# Substitutions in a minibinder against a YqcC family protein

Target, a YqcC family protein: MPERDYHSEIADRLLILEQHMRDAGLWSDTPPAPEAFRSTVPFFADRMHLGEWLQFVFIVRIRALIEADAPLPGPCAIHPIAEEWLKSMERQHDALLEVIGEIDALISHGAAQASPRH

Starting binder: SYSVDSAFRLGYALNIKDPRDMSDEELERAIEREREEVELFRNSGKLSPSTFQALENHLRVLEEERERRRRRRRR

The predicted pose of the binder on its target:
Amino acid sequence: MPERDYHSEIADRLLILEQHMRDAGLWSDTPPAPEAFRSTVPFFADRMHLGEWLQFVFIVRIRALIEADAPLPGPCAIHPIAEEWLKSMERQHDALLEVIGEIDALISHGAAQASPRH
Amino acid sequence: SYSVDSAFRLGYALNIKDPRDMSDEELERAIEREREEVELFRNSGKLSPSTFQALENHLRVLEEERERRRRRRRR
Repeated sequence: MPERDYHSEIADRLLILEQHMRDAGLWSDTPPAPEAFRSTVPFFADRMHLGEWLQFVFIVRIRALIEADAPLPGPCAIHPIAEEWLKSMERQHDALLEVIGEIDALISHGAAQASPRH
Repeated sequence: SYSVDSAFRLGYALNIKDPRDMSDEELERAIEREREEVELFRNSGKLSPSTFQALENHLRVLEEERERRRRRRRR
């Protein structure tokens, strides 16, 4: 029985996340200014909104880890933060929240399994 | 769980923090990592143009902090 490939499953969900963000108008064609990367608060929240953090920080880093076959980060709990942020925007984003929840679970389980080295 | 504390843990696990808070060793490692990521994604088509530019901008911020430290040491 092949070992579960969390990297492949996460990569698929990152593509779905990107598509849902584009469909919702949350994907930016403009990069953040360089000073946005000098934040002193979580998720760079004083410099970028959660959508920008997902696009410019999270997706980039996770794709890089997958490409390098590197360990996934520890427990991942973006869904509650995203739910709070999206609620303030007065629109329903059920599909977006669903894929974020799937990514949370996959990263958390993959990190707990610790990628084997052979 | 999914509080502000959980957000700090995710940011720390991703090795994402203010360059000014990095040790010299952390900063050099981050620069090396980001340079490798720029080359990995430059012609891959895996990042949108704005996303790739943001990666280059982040690398520039790291390099500017290293230069700031070098200038302080010369004075």

All structures and outcomes here come from computation, not from experiment.

Step 1. One would expect the p.Ile16Leu/p.Glu34Asn variant to bind about as tightly as the starting binder. In a binder loop, Leu16 keeps target Phe44 but loses target Val57, while Asn34 in helix 2 gives up the salt bridge to target Arg61. New packing by binder Leu10 and Glu37 may compensate. The starting design is retained.

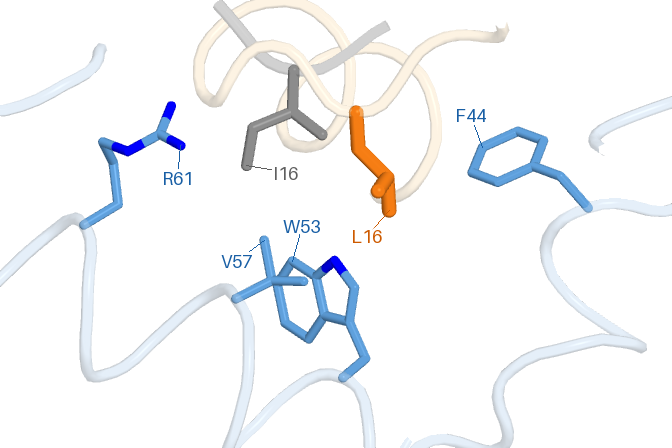
The p.Ile16Leu site near target Phe44 and Val57, with the old side chain gray, the new one orange and target residues blue. Dashes in these pictures mark polar contacts in a single prediction; some don't hold up in repeat predictions, and the text doesn't count them.

Step 2. With p.Leu40Arg/p.Thr51Ser applied, predicted binding is enhanced. Binder Arg40 in helix 2 lies against target Glu67 and now Ala68, placing a positive charge near an acidic side chain. In helix 3, Ser51 loses threonine's hydrogen bond to target Gln55, while binder Ser50 gains contact with target Phe56. Either substitution could be responsible, and both are carried forward.

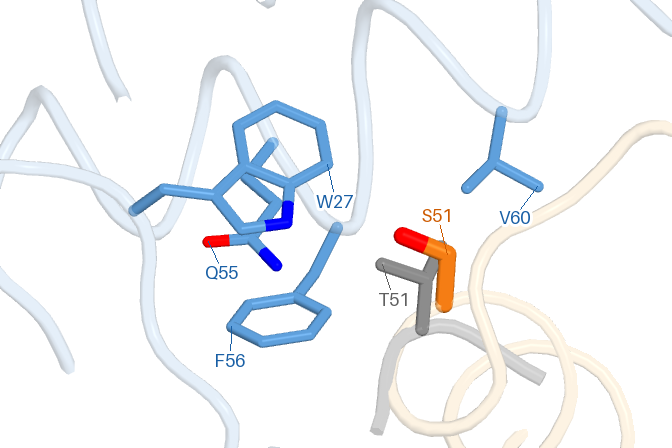
The p.Thr51Ser site with target Trp27, Gln55, Phe56 and Val60.

Step 3. For p.Ala13Ser/p.Leu14Ile/p.Glu64Leu, predicted affinity is far lower than for the best design so far. The variant cannot be placed reliably, so its contacts are unknown. Previously, Ala13 and Leu14 in binder helix 1 touched target Pro73, Leu14 also met target Arg61, and binder Glu64 paired with target Arg38. Serine and the β-branched isoleucine may weaken that helix, but no substitution is isolated.

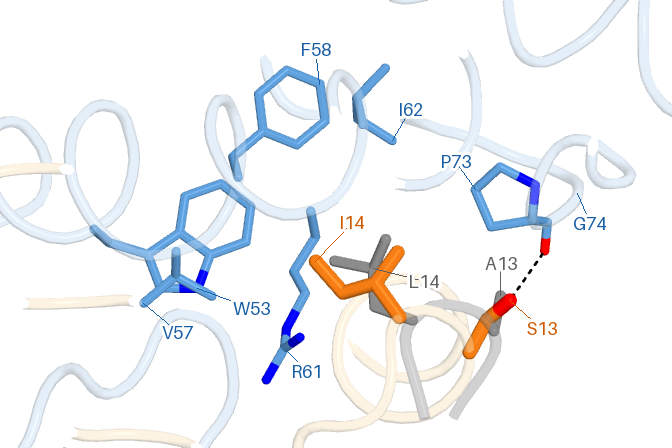
The p.Ala13Ser/p.Leu14Ile sites with target Phe58, Arg61 and Pro73.

Step 4. The p.Lys46Leu/p.Leu47Phe variant is expected to bind much more weakly than the best design so far. No dependable binding mode emerges. In the unchanged binder loop, Lys46 forms a salt bridge with target Glu67 and Leu47 rests on target Val60. Removing the charge, adding a bulky ring, or both could unseat this loop.

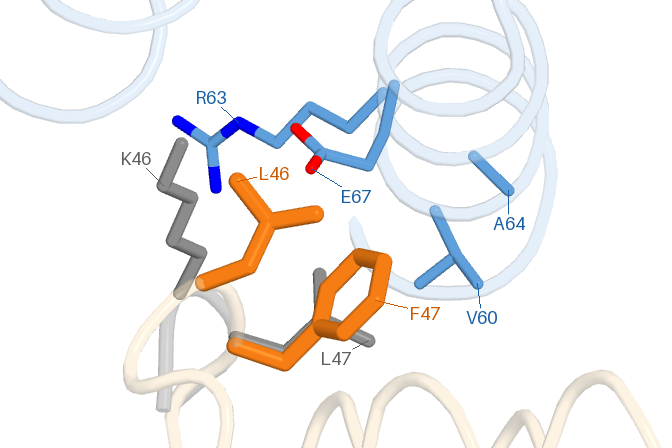
The p.Lys46Leu/p.Leu47Phe sites with target Val60, Arg63 and Glu67.

Step 5. With p.Ser3Met/p.His58Phe applied, modelled binding is reduced. Near the binder's N terminus, Met3 packs against target Pro80 and Ile81, where serine only grazed Ile81. Phe58 in helix 3 retains histidine's contact with target Phe37. These contacts do not explain the decline, although the loss of histidine's polar ring may matter.

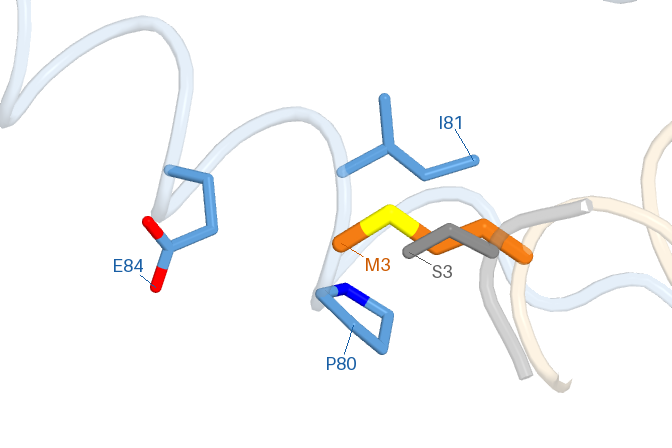
The p.Ser3Met site with target Pro80, Ile81 and Glu84.

Step 6. Variant p.Ala7Lys/p.Arg33Gln/p.Leu47Phe has far lower predicted affinity than the best design so far. Its position on the target is uncertain. Lysine replaces a small helix 1 residue that faced target Phe43, and Gln33 removes a positive charge near target Arg61. Phe47, replacing the leucine on target Val60, recurs from step 4, which casts suspicion on it without isolating it.

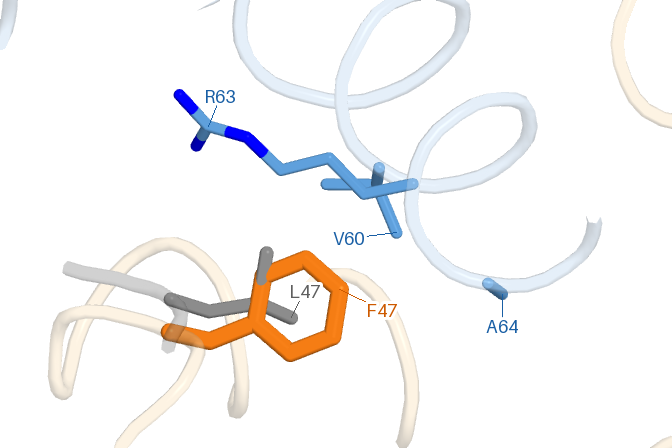
The p.Leu47Phe site with target Val60, Arg63 and Ala64.

Step 7. One would expect p.Phe8Tyr/p.Gly11Met/p.Arg60Glu to bind more tightly than the best design so far. In binder helix 1, Met11 reaches target Pro42 and Phe44, where glycine made no stable contact, and Tyr8 stays on Pro42. Glu60 in helix 3 settles against target Pro34, which arginine only brushed. Methionine's added nonpolar packing is a plausible but unproven cause. All three substitutions are carried forward.

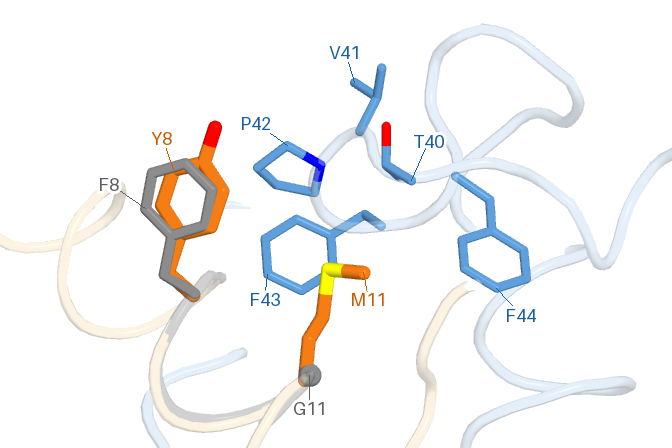
The p.Phe8Tyr/p.Gly11Met sites with target Pro42, Phe43 and Phe44.

Step 8. With p.Tyr8Trp/p.Ser51Gly applied, predicted binding is greatly reduced. Binder Trp8 spreads from target Pro42 onto Thr40 and Val41, while Gly51, like serine, makes only marginal contact. Binder Ser50 loses its hydrogen bond to the backbone of target Ser28. Glycine may loosen the start of helix 3, or the larger ring may displace helix 1.

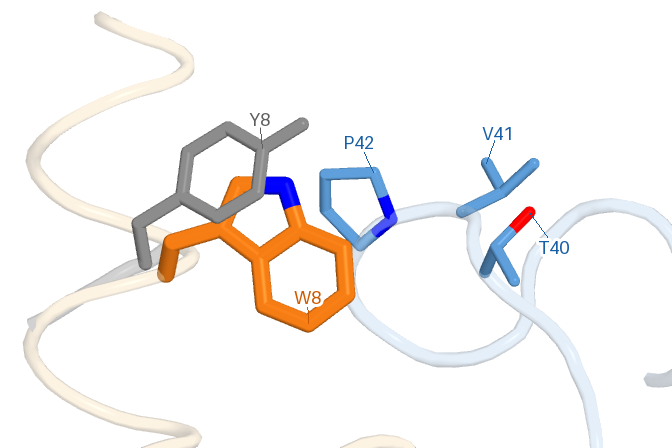
The p.Tyr8Trp site with target Thr40, Val41 and Pro42.

Step 9. For p.Met11Gln/p.Phe41Leu, computed affinity is similar to that of the best design so far. Binder Gln11 still touches target Phe44 and adds hydrogen bonds to target Trp53 and the Phe43 backbone. Leu41 in helix 2 keeps target Ala64 and Glu67 but loses Arg63. The polar gains may balance the lost packing, and neither substitution is kept.

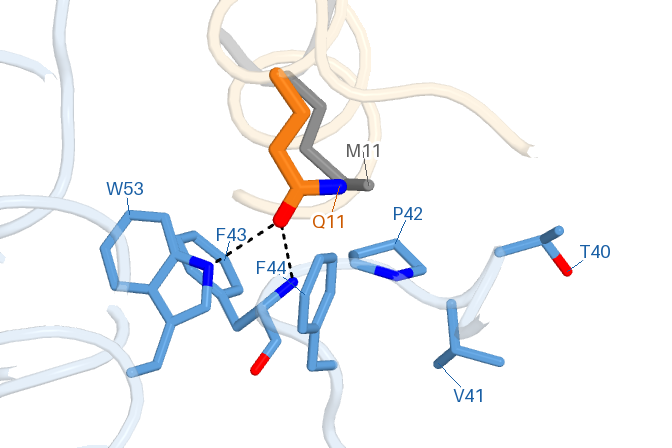
The p.Met11Gln site with target Phe43, Phe44 and Trp53.

Step 10. The p.Ser51Met/p.His58Asp variant is expected to bind far more weakly than the best design so far. Binder Met51 packs broadly against target Trp27, Gln55, Phe56, Ile59 and Val60. Asp58 trades contact with target Phe37 for a salt bridge to target Arg61, which loses its bridges to binder Glu34 and Glu37. Aspartate may draw that arginine away from helix 2, or methionine may crowd its site.

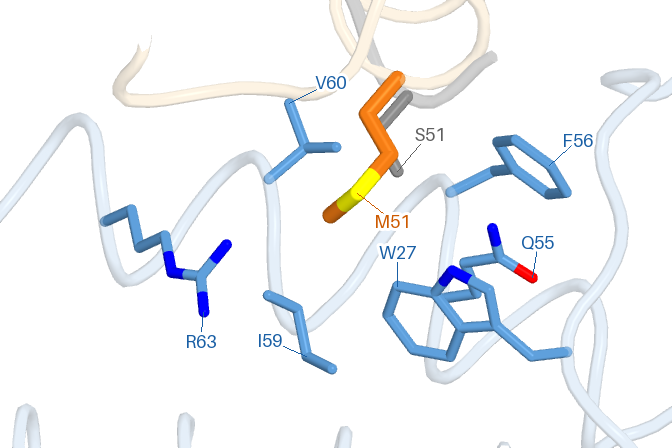
The p.Ser51Met site with target Trp27, Gln55, Phe56, Ile59 and Val60.

Step 11. With p.Tyr8Phe/p.Phe41Trp applied, modelled binding is reduced. Binder Phe8 remains on target Pro42, and Trp41 keeps target Arg63, Ala64 and Glu67. However, binder Lys46 loses its salt bridge to Glu67, perhaps displaced by the larger indole. Removal of the tyrosine hydroxyl could also contribute.

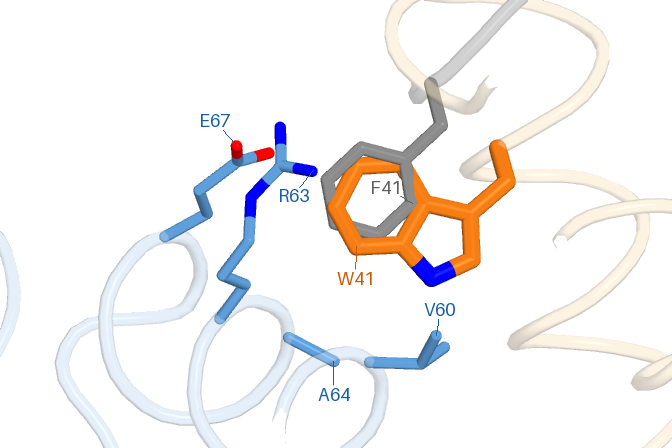
The p.Phe41Trp site with target Arg63, Ala64 and Glu67.

Step 12. Variant p.Phe41Asn/p.Val61Gln has much lower predicted affinity than the best design so far. No reliable complex is obtained. Binder Phe41 had covered target Arg63, Ala64 and Glu67, and Val61 in helix 3 had met target Pro34 and Arg38. Polar amides probably replace this nonpolar packing poorly at one or both sites.

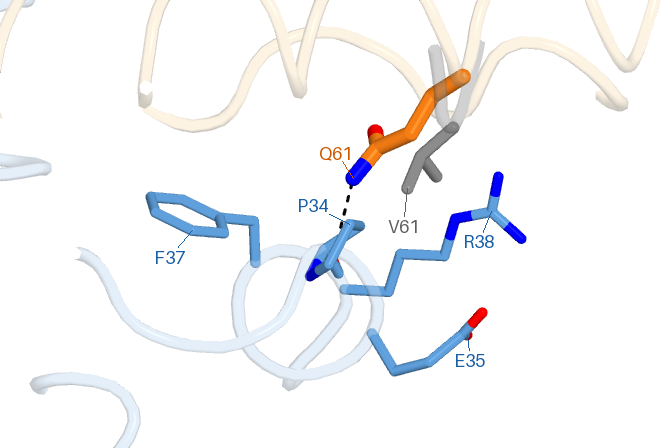
The p.Val61Gln site with target Pro34, Phe37 and Arg38.

Step 13. One would expect p.Ser3Gly/p.Glu37Gln to bind more weakly than the best design so far. Binder Gly3 loses serine's contact with target Ile81. Gln37 in helix 2 stays against target Ala64 but, being neutral, forfeits the salt bridge to target Arg61. Either loss might account for the result.

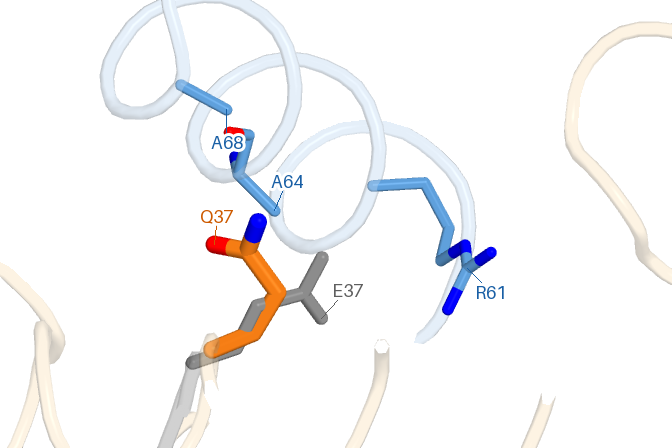
The p.Glu37Gln site with target Arg61, Ala64 and Ala68.

Step 14. With p.Met11Ser/p.Ala13Glu/p.Gln53Phe applied, predicted binding falls sharply. Binder Ser11 hydrogen-bonds to the backbone of target Phe43, but neither it nor binder Ile16 now reaches target Phe44. Glu13 scarcely meets target Pro73, where alanine packed, and Phe53 in helix 3 keeps target Pro31. Poorer coverage of nonpolar surface around helix 1 is a likely cause.

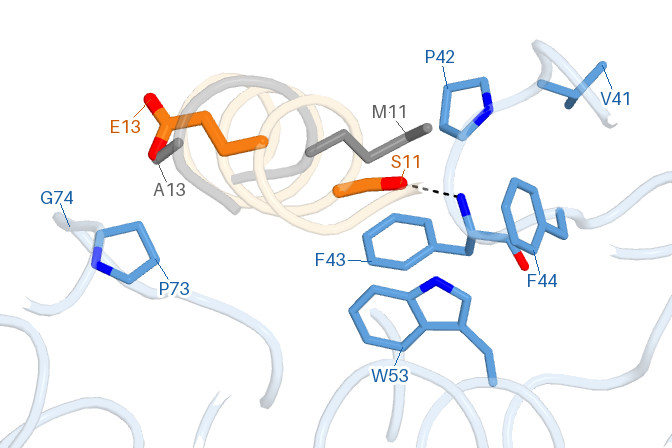
The p.Met11Ser/p.Ala13Glu sites with target Phe43, Phe44 and Pro73.

Step 15. For p.Glu37Asn/p.Val61Leu, computed affinity is higher than for the best design so far. Binder Leu61 keeps target Pro34 and Arg38 and also reaches Phe37. Binder Asn37 loses the salt bridge to target Arg61, and binder Glu64 loses its bridge to target Arg38. Better hydrophobic packing may outweigh these losses, and the charge removed in step 13 appears dispensable here. Both substitutions are carried forward.

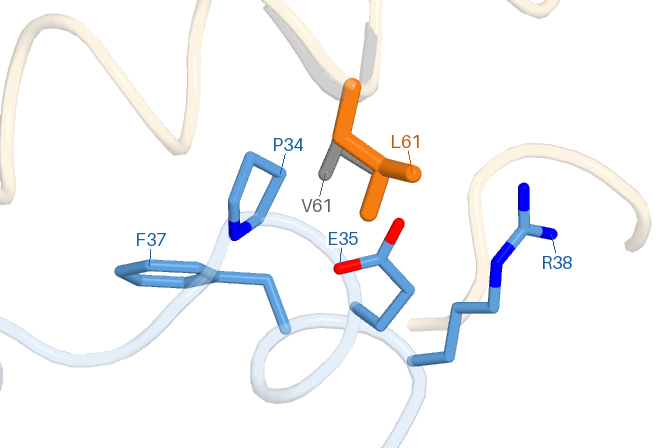
The p.Val61Leu site with target Pro34, Phe37 and Arg38.

Step 16. The p.Ala13Thr/p.Asp18Val variant is expected to bind much more weakly than the best design so far. Binder Thr13 stays on target Pro73, but loop residue Val18 touches target Thr40 in place of aspartate's salt bridge to target Arg38. Binder Asn57 also loses its hydrogen bond to the backbone of target Pro32. These polar losses may be responsible, although binder Glu64 regains Arg38 and threonine could itself strain helix 1.

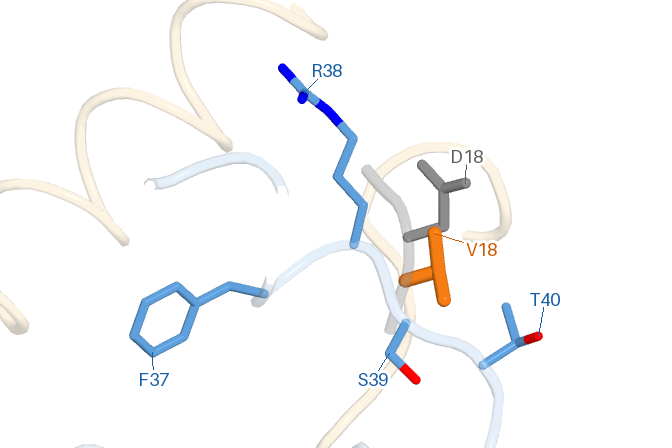
The p.Asp18Val site with target Arg38, Ser39 and Thr40.

Step 17. With p.Lys17Arg/p.Lys46Arg applied, predicted binding is roughly maintained. Binder Arg17, like lysine, only skims target Phe37. Arg46 preserves the salt bridge to target Glu67 and the backbone hydrogen bond to target Arg63, suggesting that either basic residue serves in this loop. Neither substitution is kept.

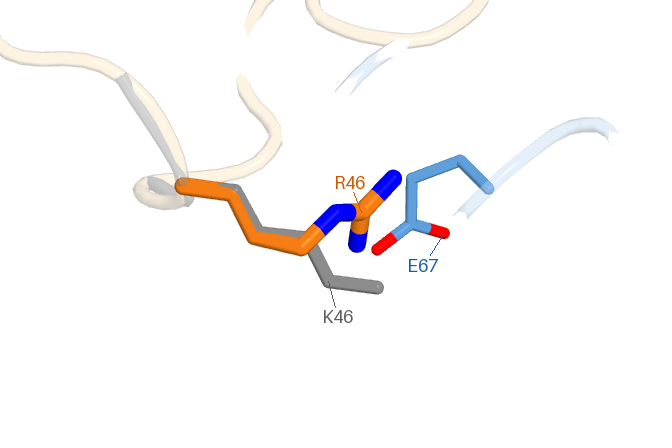
The p.Lys46Arg site with target Glu67.

The best design overall comes from step 15, carries p.Phe8Tyr/p.Gly11Met/p.Glu37Asn/p.Leu40Arg/p.Thr51Ser/p.Arg60Glu/p.Val61Leu, and is predicted to bind far better than the starting binder, with a confidently modelled interface.

Final binder: SYSVDSAYRLMYALNIKDPRDMSDEELERAIERERENVERFRNSGKLSPSSFQALENHLELLEEERERRRRRRRR

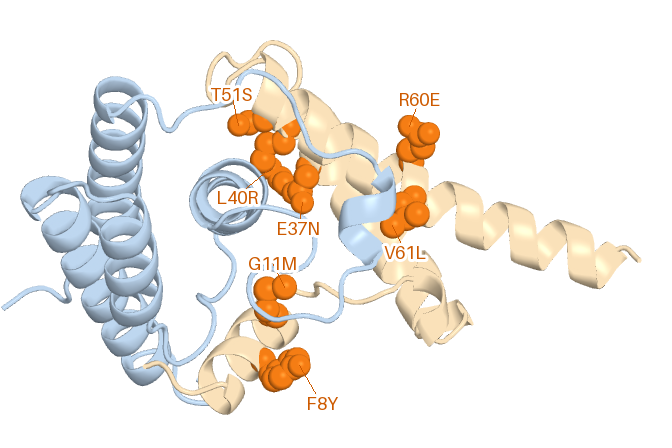
The final complex, with the target pale blue, the binder pale orange and side chains that differ from the start as orange spheres.

Because substitutions always come in groups, preferences at single positions are inferences. In binder helix 1, the predictions favor largely nonpolar packing: Ala7, Tyr8 and a long side chain such as Met11 against target Pro42 to Phe44, and Leu10, Ala13 and Leu14 around target Pro73. In helix 3, they favor a small Ser51, His58 between target Phe37 and Arg61, and an aliphatic Leu61 against target Pro34, Phe37 and Arg38. Binder Phe41, Leu47 and Leu55 cover the target helix from Val60 to Glu67.

Around this packing, the favored design places acidic Asp18 and Glu34 opposite target Arg38 and Arg61, and basic residues at positions 40 and 46 near target Glu67, while its Ser50 and Asn57 hydrogen-bond to the target backbone. The predictions disfavor variants that enlarge binder positions 8, 41 or 47 with bulkier rings, replace Ala13 or His58, remove the charge at 18 or 46, or put polar amides at both 41 and 61. Added contact alone does not ensure better predicted binding, particularly when established salt bridges or hydrogen bonds are displaced.